Nanobody design against a MoaD/ThiS family protein

The target was a MoaD/ThiS family protein from unclassified Elusimicrobiota, possibly a single domain of it: MRIKVRLFGHFIQRFGFTEHELEVSAPFTAAKLIARLGMEGVPHMMAKNGKAIRPSQRLKNGDRIVIAPIFSGG

The starting binder was a 124-residue nanobody (VHH): DVQLVESGGGLVQPGGSLRLSCAYSGSVSSINLVDWYRQAPGKERELVAGIIRDLFTGADSTNYADSVKGRFTISRDSAKNTVYLQMNSLKPEDTAVYYCNAPVRRGGESYNYWGQGTQVTVSS

In silico complex, binder last:
Amino acid sequence: MRIKVRLFGHFIQRFGFTEHELEVSAPFTAAKLIARLGMEGVPHMMAKNGKAIRPSQRLKNGDRIVIAPIFSGG
Amino acid sequence: DVQLVESGGGLVQPGGSLRLSCAYSGSVSSINLVDWYRQAPGKERELVAGIIRDLFTGADSTNYADSVKGRFTISRDSAKNTVYLQMNSLKPEDTAVYYCNAPVRRGGESYNYWGQGTQVTVSS
């Protein structure tokens, strides 16, 4: 299955890409995506097709994932 | 522009080892996330392994498909602009064309680059 990932904010410079398409075997979860990108332990929010998602949720072919930093302050 | 070139494929007996290389050139400072994929005949392309660096901390993270965990190791030599895939304990089901892939950031957007592939054949 193919999923598209877009990074927001300082994640673009931190992880070195803006958008990437991954080809992965099902089942593939949001938690696996975070692990793939080396973002375990990095505070973030994640949305699938405009809706917030949980780490255990399975991704589907054609999903558009957005990952953005969470700030504790300005 | 960016080029990715795979090498190191070949014919090997079951239980053998190969080391694949993905050399990248061009605007190489824009390359961080690098993946290895493989595609066997009649099958969909699958993610095998990946490496990414946290450019703020300098820490590398690696990941693997379950089918290759413990047998394959991805690594990077930044001085040589090369990512390696060490493949140990090879099995006939590892037979595939292996591709490296990287998103490259230019002008605020990312462009997806693929190498041409290198054939790995595991057969007695």

The site took in the target's helix around R14 and F15, the loop and strand running from G16 to E23, and another helix carrying R36 and L37. The binder's CDR2 lay against the first helix, CDR1 and CDR3 shared target F17 and H20, and the framework reached target E23 and R36. Residues are numbered sequentially along each chain, without an antibody numbering scheme. All structures, and every gain, loss or tie described here, were computational estimates rather than measurements.

The first step was N112S in CDR3, where the asparagine had hydrogen-bonded to target H20. The variant came out ahead in the prediction and became the current lead. S112 made no lasting contact, and binder N63 lost its hydrogen bonds to target R36. The contacts did not explain the gain, although they suggested that the bond from position 112 was dispensable.

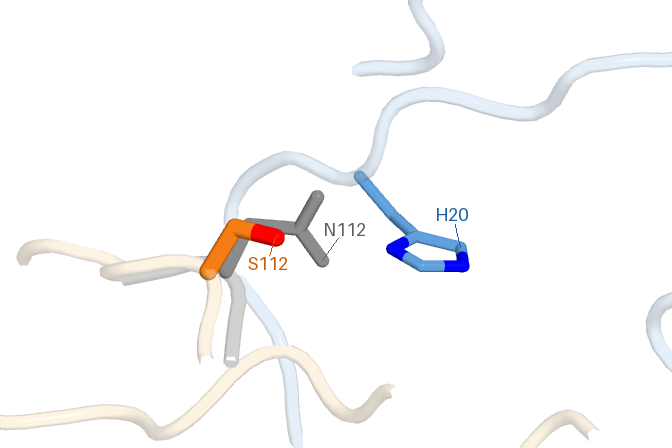
N112S beside target H20, with the old side chain in gray, the new one in orange and target residues in blue. Each close-up shows one of several predicted models, with close polar atoms joined by dashes; the text follows the consensus of the predictions, so the two can differ.

Next came D54E in CDR2. The aspartate had rested against target R14 and F15 and formed a salt bridge with R14. This mutation underperformed in silico and was dropped. Glutamate kept the same partners and the salt bridge, but binder F56 lost touch with target H10. With the charge unchanged, the extra methylene may have nudged the loop out of its preferred fit.

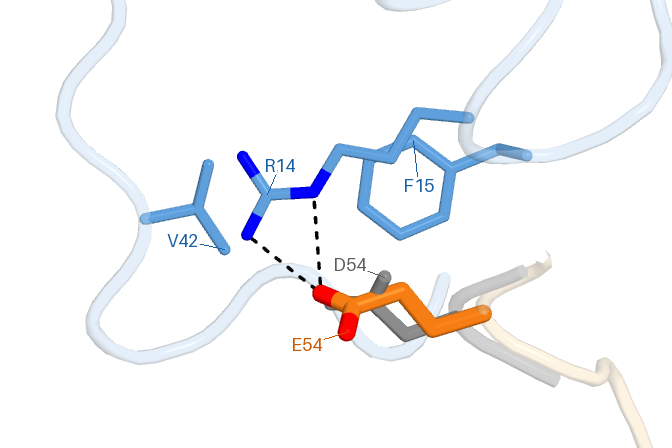
D54E with target R14, F15 and V42.

P103L replaced a CDR3 proline that sat against the rings of target F17 and H20. The result fell far behind the current lead in the prediction. Leucine reached both rings, but binder D35 lost its salt bridge to target R36 and binder R105 left target F17, while new framework contacts formed with target K32 and R36. Proline is compact and restricts the backbone, so a larger, more flexible residue may have disturbed how the loop was seated.

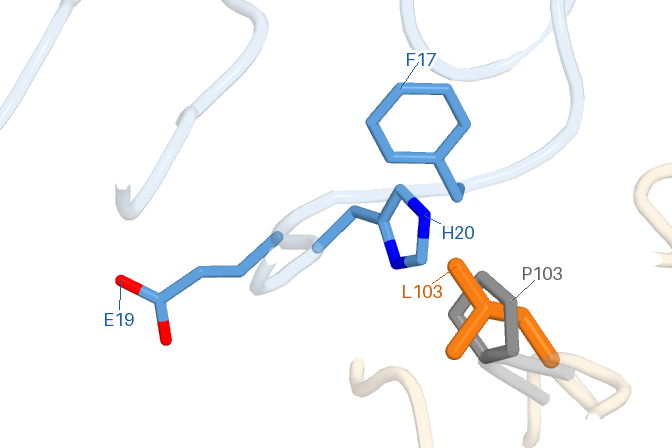
P103L with target F17, E19 and H20.

The following step, N101S, shortened a CDR3 residue that only grazed target H20. It was expected to be a weaker binder and was not kept. Serine had no persistent contact with the target, while binder L47 gained one with target R36. So marginal a contact hardly accounted for the decline, and the asparagine may have helped to support the loop itself.

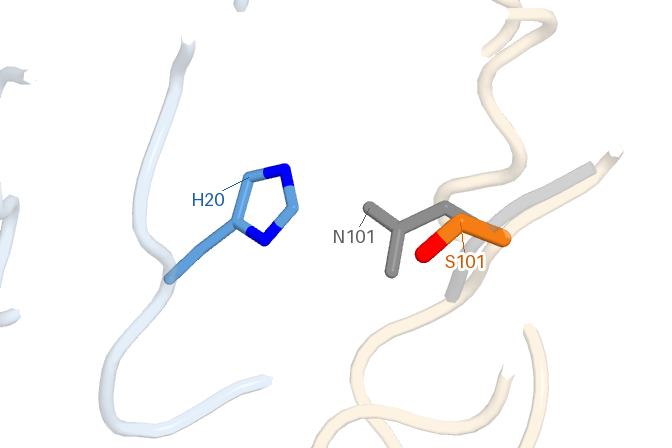
N101S near target H20.

F56D put an acid in place of a CDR2 ring that leaned on target H10 and R14. The prediction was about level, and the current lead stayed. Aspartate gave up H10 but remained against R14 and formed a salt bridge with it. An electrostatic attraction plausibly made up for the lost aromatic packing.

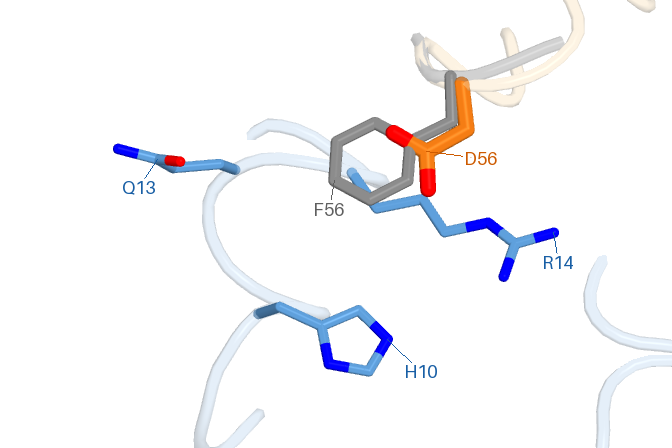
F56D with target H10, Q13 and R14.

G50Y, F56Y and P103S were then introduced together. Binder G50 had brushed target R36, F56 had lain against target H10 and R14, and P103 against target F17 and H20. The combination underperformed heavily in silico and was discarded. It could not be placed on the target with confidence, so no new contacts could be read. A tyrosine crowding the space left by glycine and the loss of the proline were both possible causes.

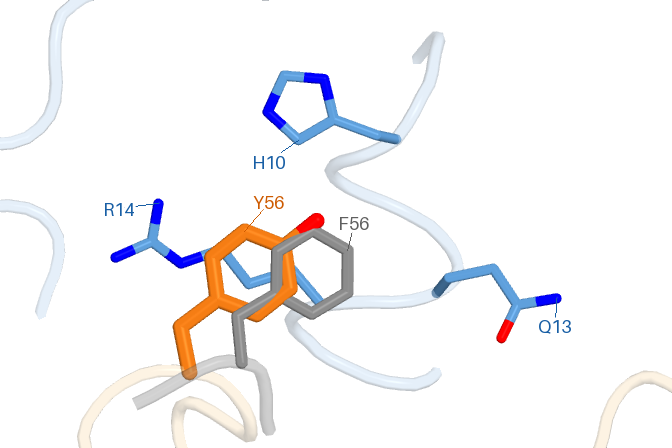
F56Y with target H10, Q13 and R14.

Another step combined F56E, P103A and E109T. It altered the ring beside target H10 and R14, the proline on target F17 and H20, and a CDR3 glutamate in faint contact with target T18. This variant was expected to be a much weaker binder and was set aside. E56 formed a salt bridge with target R14, A103 retained the proline's partners, and T109 made no stable contact. Binder D35 lost its hydrogen bond to target H20. Since an acid at 56 had been tolerated and a replacement at 103 had not, P103A was a reasonable suspect, though it was not tested alone.

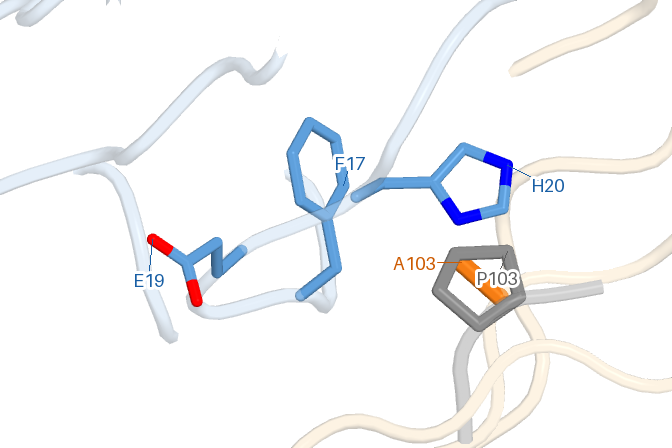
P103A with target F17, E19 and H20.

N32S and L33Y in CDR1 were made alongside L55I in CDR2. Binder N32 had hydrogen-bonded to the backbone of target F15, L33 had touched target F17 and H20, and L55 had lain along target R14, joined to it by a backbone hydrogen bond. The design came out far behind in the prediction and went no further. S32 lost the hydrogen bond, I55 kept the leucine's contacts, and Y33 extended to target L22 and L37. The bond from binder D35 to target H20 disappeared again. The tyrosine may have crowded the center of the interface despite its wider reach, but the other mutations could also have contributed.

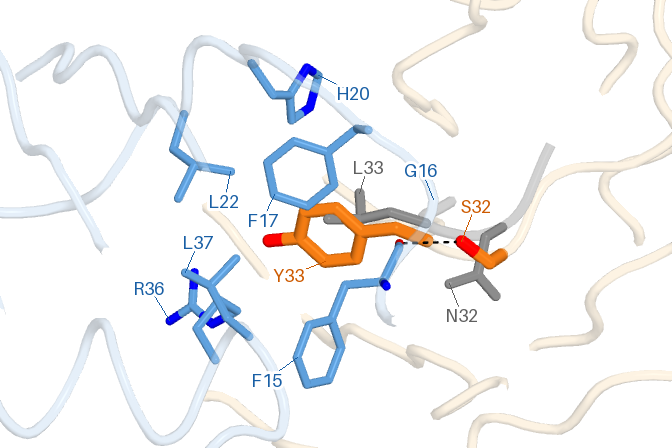
L33Y and N32S with target F15, G16, F17, H20, L22, R36 and L37.

G50I, I51D and D54E all fell in CDR2. Binder G50 and I51 had been in light contact with target R36, and D54 had paired with target R14. In silico the variant underperformed by a wide margin, leaving the current lead in place. No reliable binding arrangement emerged. D54E had already been unfavorable alone, and bulk at 50 or a charge replacing the hydrophobic I51 could have further disrupted the strand leading into the loop.

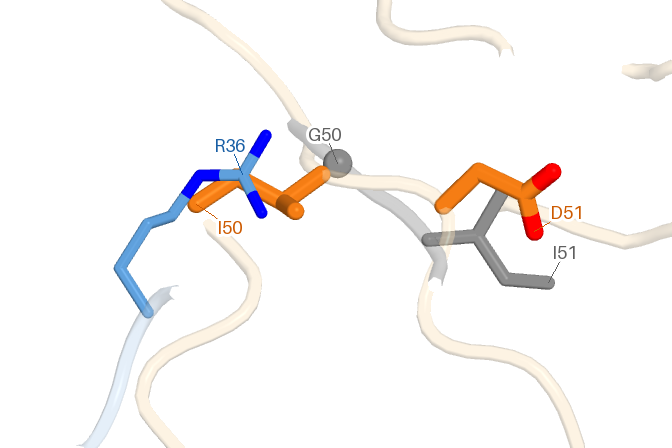
G50I and I51D near target R36, with the variant laid onto the earlier design's pose.

The next step brought together L55N, F56Y and S112P. Binder L55 had contacted target R14, F56 had contacted target H10 and R14, and S112 had no regular partner. The variant came out even in the prediction and was not adopted. N55 preserved the backbone bond to R14 and added a hydrogen bond to the backbone of target Q13. Y56 sat as phenylalanine had, and P112 stayed clear of the target. Binder N32 and S110 lost their bonds to target F15 and E19 but made other contacts nearby. This end of CDR2 appeared to accept polar groups, although offsetting effects could not be excluded.

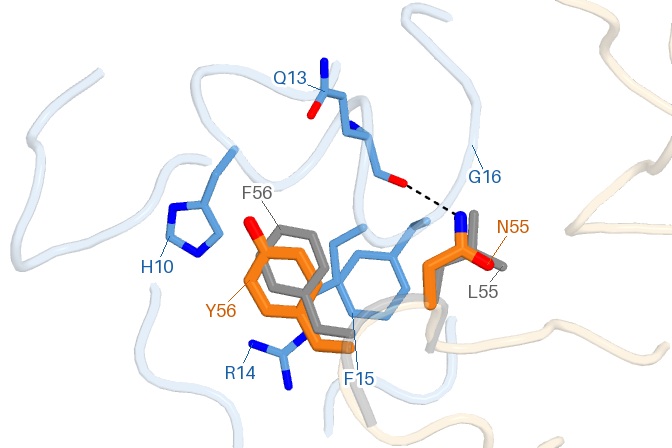
L55N and F56Y with target H10, Q13, R14, F15 and G16.

R105L changed a CDR3 arginine that lay across target I12 and F17. It outperformed the current lead in silico and took its place. Leucine kept both partners and added target G16. Binder S110 exchanged its bond to target E19 for further bonds to target T18, and the backbone of binder V34 bonded to target R36. The arginine had formed no salt bridge on this largely nonpolar patch, so a compact hydrophobic side chain probably covered it without the cost of partly burying a charge.

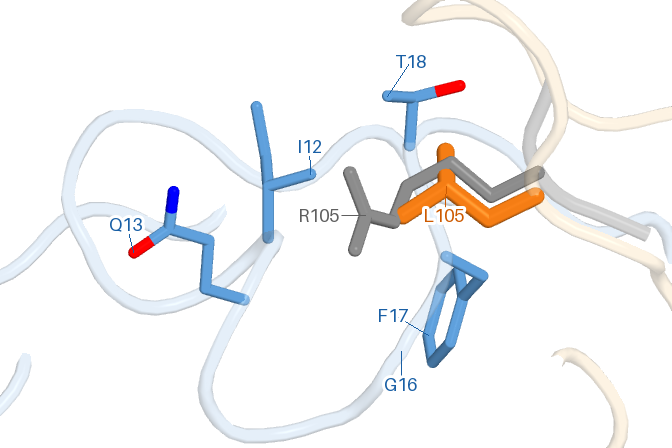
R105L with target I12, Q13, G16, F17 and T18.

D54R, F56W and N101L followed as a set. Binder D54 had held the salt bridge to target R14, F56 now touched target H10, Q13 and R14, and N101 skimmed target H20. A much weaker binder was expected, and the set was rejected. The modelled pose shifted, with R54 meeting target G38 and pairing with target E40, and W56 moving to target V42 and P43. L101 rested on target H20. Reversing the charge opposite R14 may have driven CDR2 away, though this step could not separate the mutations.

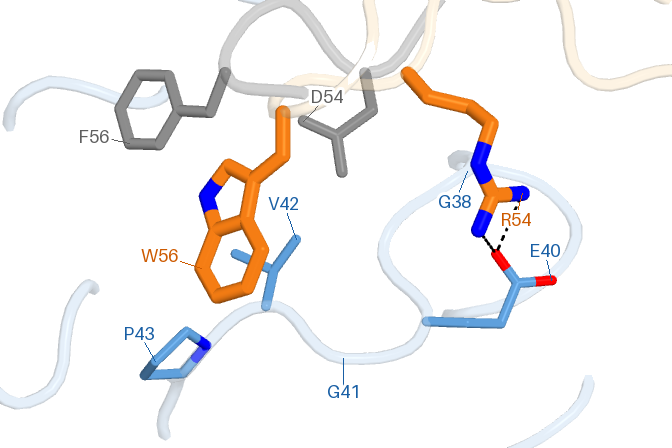
F56W and D54R with target G38, E40, G41, V42 and P43, with the old binder laid onto the new pose.

L55F enlarged the leucine that ran along target R14 and shared a backbone hydrogen bond with it. The mutation came out behind in the prediction and was left out. Phenylalanine kept those interactions but found no new partner. Binder N32 switched its hydrogen bond from target F15 to R14, and binder V34 lost its bond to target R36. The ring may have displaced neighboring CDR1 without offering anything in return.

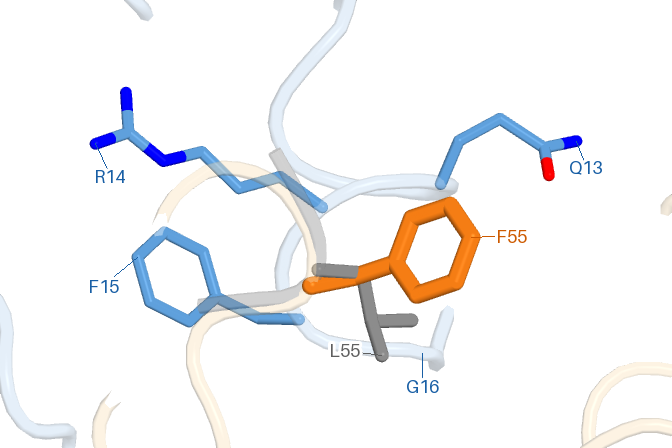
L55F with target Q13, R14, F15 and G16.

I52L moved the branch point of a CDR2 side chain that contacted target F15 and L37. It performed about the same in silico, so the current lead was unchanged. Leucine held on to F15 and traded L37 for target G38. Binder L47 gained contacts with target L22 and R36, and binder S61 with G38, while binder L33, V34 and D35 lost theirs with R36. The gains and losses seemed to cancel.

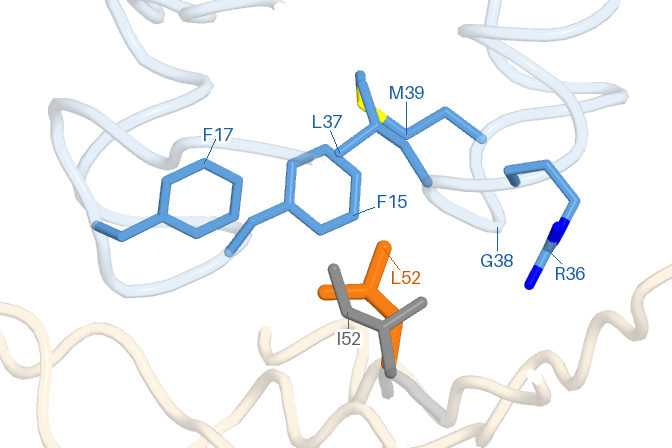
I52L with target F15, F17, R36, L37, G38 and M39.

F56W was then tried alone, replacing the ring that touched target H10, Q13 and R14. Predicted binding was essentially unchanged, and the mutation was not carried forward. Tryptophan lay against H10 and R14 but no longer Q13. Its tolerance suggested an open edge of the interface, and implied that it had not by itself caused the earlier shift in pose.

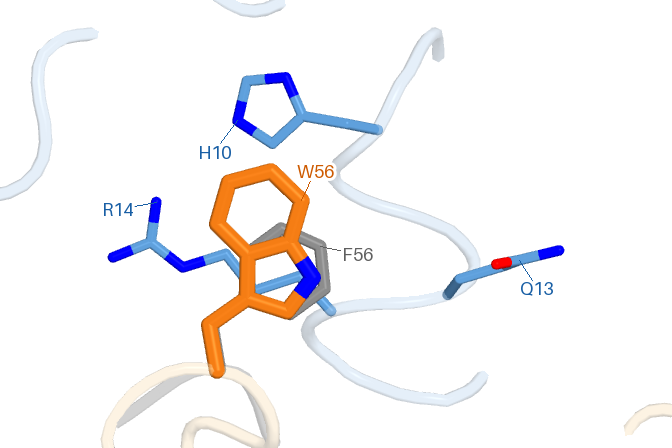
F56W with target H10, Q13 and R14.

L105W placed a large ring where leucine had covered target I12, G16 and F17. This variant underperformed in silico, and leucine was retained. Tryptophan kept I12 and reached target T18 but lost G16 and F17, and binder S110 gave up bonds to T18 for a bond to target E19. The patch apparently selected for shape as well as hydrophobicity, with the indole too broad to settle where leucine had.

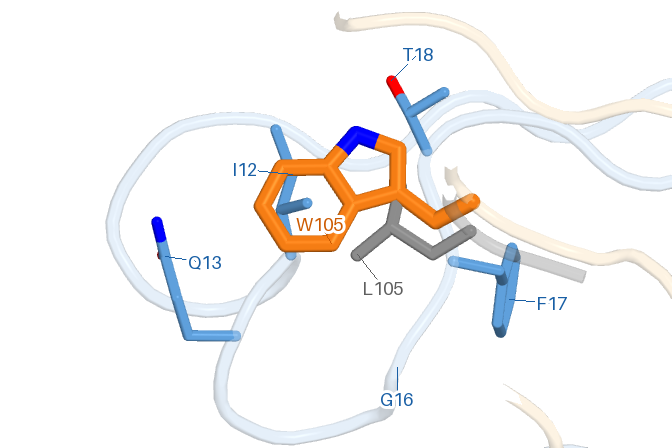
L105W with target I12, Q13, G16, F17 and T18.

N32G, I52L and S110N spanned the three CDRs. Binder N32 had bonded to the backbone of target F15, I52 had touched target F15 and L37, and S110 had bonded to target T18 while resting on E19. The combination was expected to be a stronger binder and became the current lead. G32 only brushed F15, and L52 lay against F15 and target G38. N110 hydrogen-bonded to the backbones of both T18 and E19 and to the T18 side chain. In the framework, binder Y37 gained a bond to the backbone of target E21 and R45 settled against target E23, while the R36 contacts lost with I52L alone were lost again. Because I52L had been neutral, the gain probably needed N32G, S110N or an interplay among the mutations. The amide's reach along the target backbone was one plausible contribution.

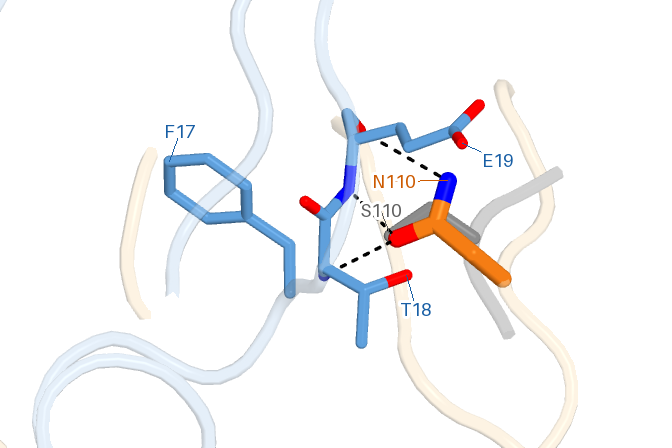
S110N with target F17, T18 and E19.

L52G removed the side chain lying against target F15 and G38. It came out far behind in the prediction and was discarded. The complex could no longer be modelled with confidence. With isoleucine and leucine both acceptable here, glycine probably left a gap beside F15 and made CDR2 more flexible.

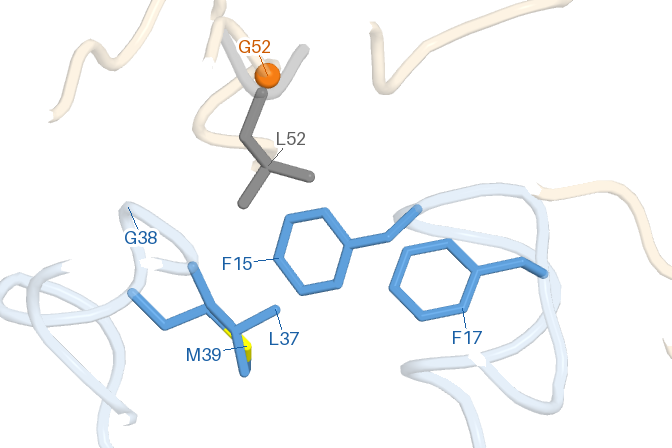
L52G with target F15, F17, L37, G38 and M39, with the variant laid onto the earlier design's pose.

The best design overall carried N32G, I52L, R105L, S110N and N112S. It had a confidently modelled interface and came out far ahead of the start in the prediction. Its sequence was: DVQLVESGGGLVQPGGSLRLSCAYSGSVSSIGLVDWYRQAPGKERELVAGILRDLFTGADSTNYADSVKGRFTISRDSAKNTVYLQMNSLKPEDTAVYYCNAPVLRGGENYSYWGQGTQVTVSS

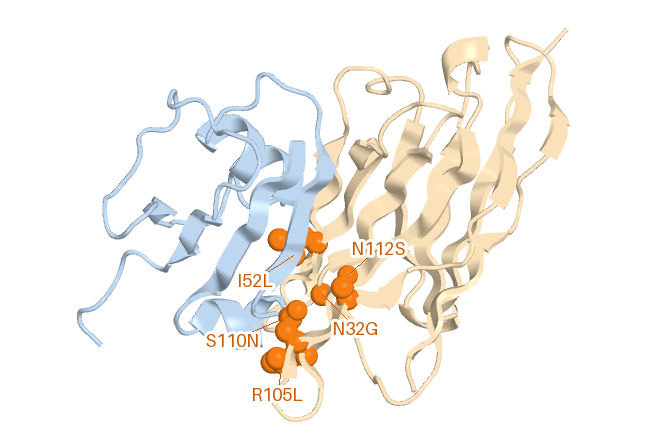
The whole final complex, with the target in pale blue, the binder in pale orange and the side chains that differ from the start as orange spheres.

Overall, the predictions favored medium-sized nonpolar side chains on the target's hydrophobic patches: isoleucine or leucine at binder 52 against target F15, leucine at 105 against target G16 and F17, and the original L33 and P103 against target F17 and H20. Around these they favored a short acid at binder 54 facing target R14 and keeping N101. The best model also had binder L55 and N110 bonded to the target backbone, D35 bonded to target H20, and framework Y37, R45, L47 and N63 engaging target E21 to V24 and R36, though those framework residues and D35 were never varied. Binder position 56 accepted aromatic rings or aspartate, and 112 needed no target contact.

The predictions argued against removing the side chain at binder 52, lengthening the acid at 54, replacing P103, or putting large rings at 55 or 105. Bulk at 33 or 50 and a positive charge at 54 also looked risky, but were seen only in combination with other mutations.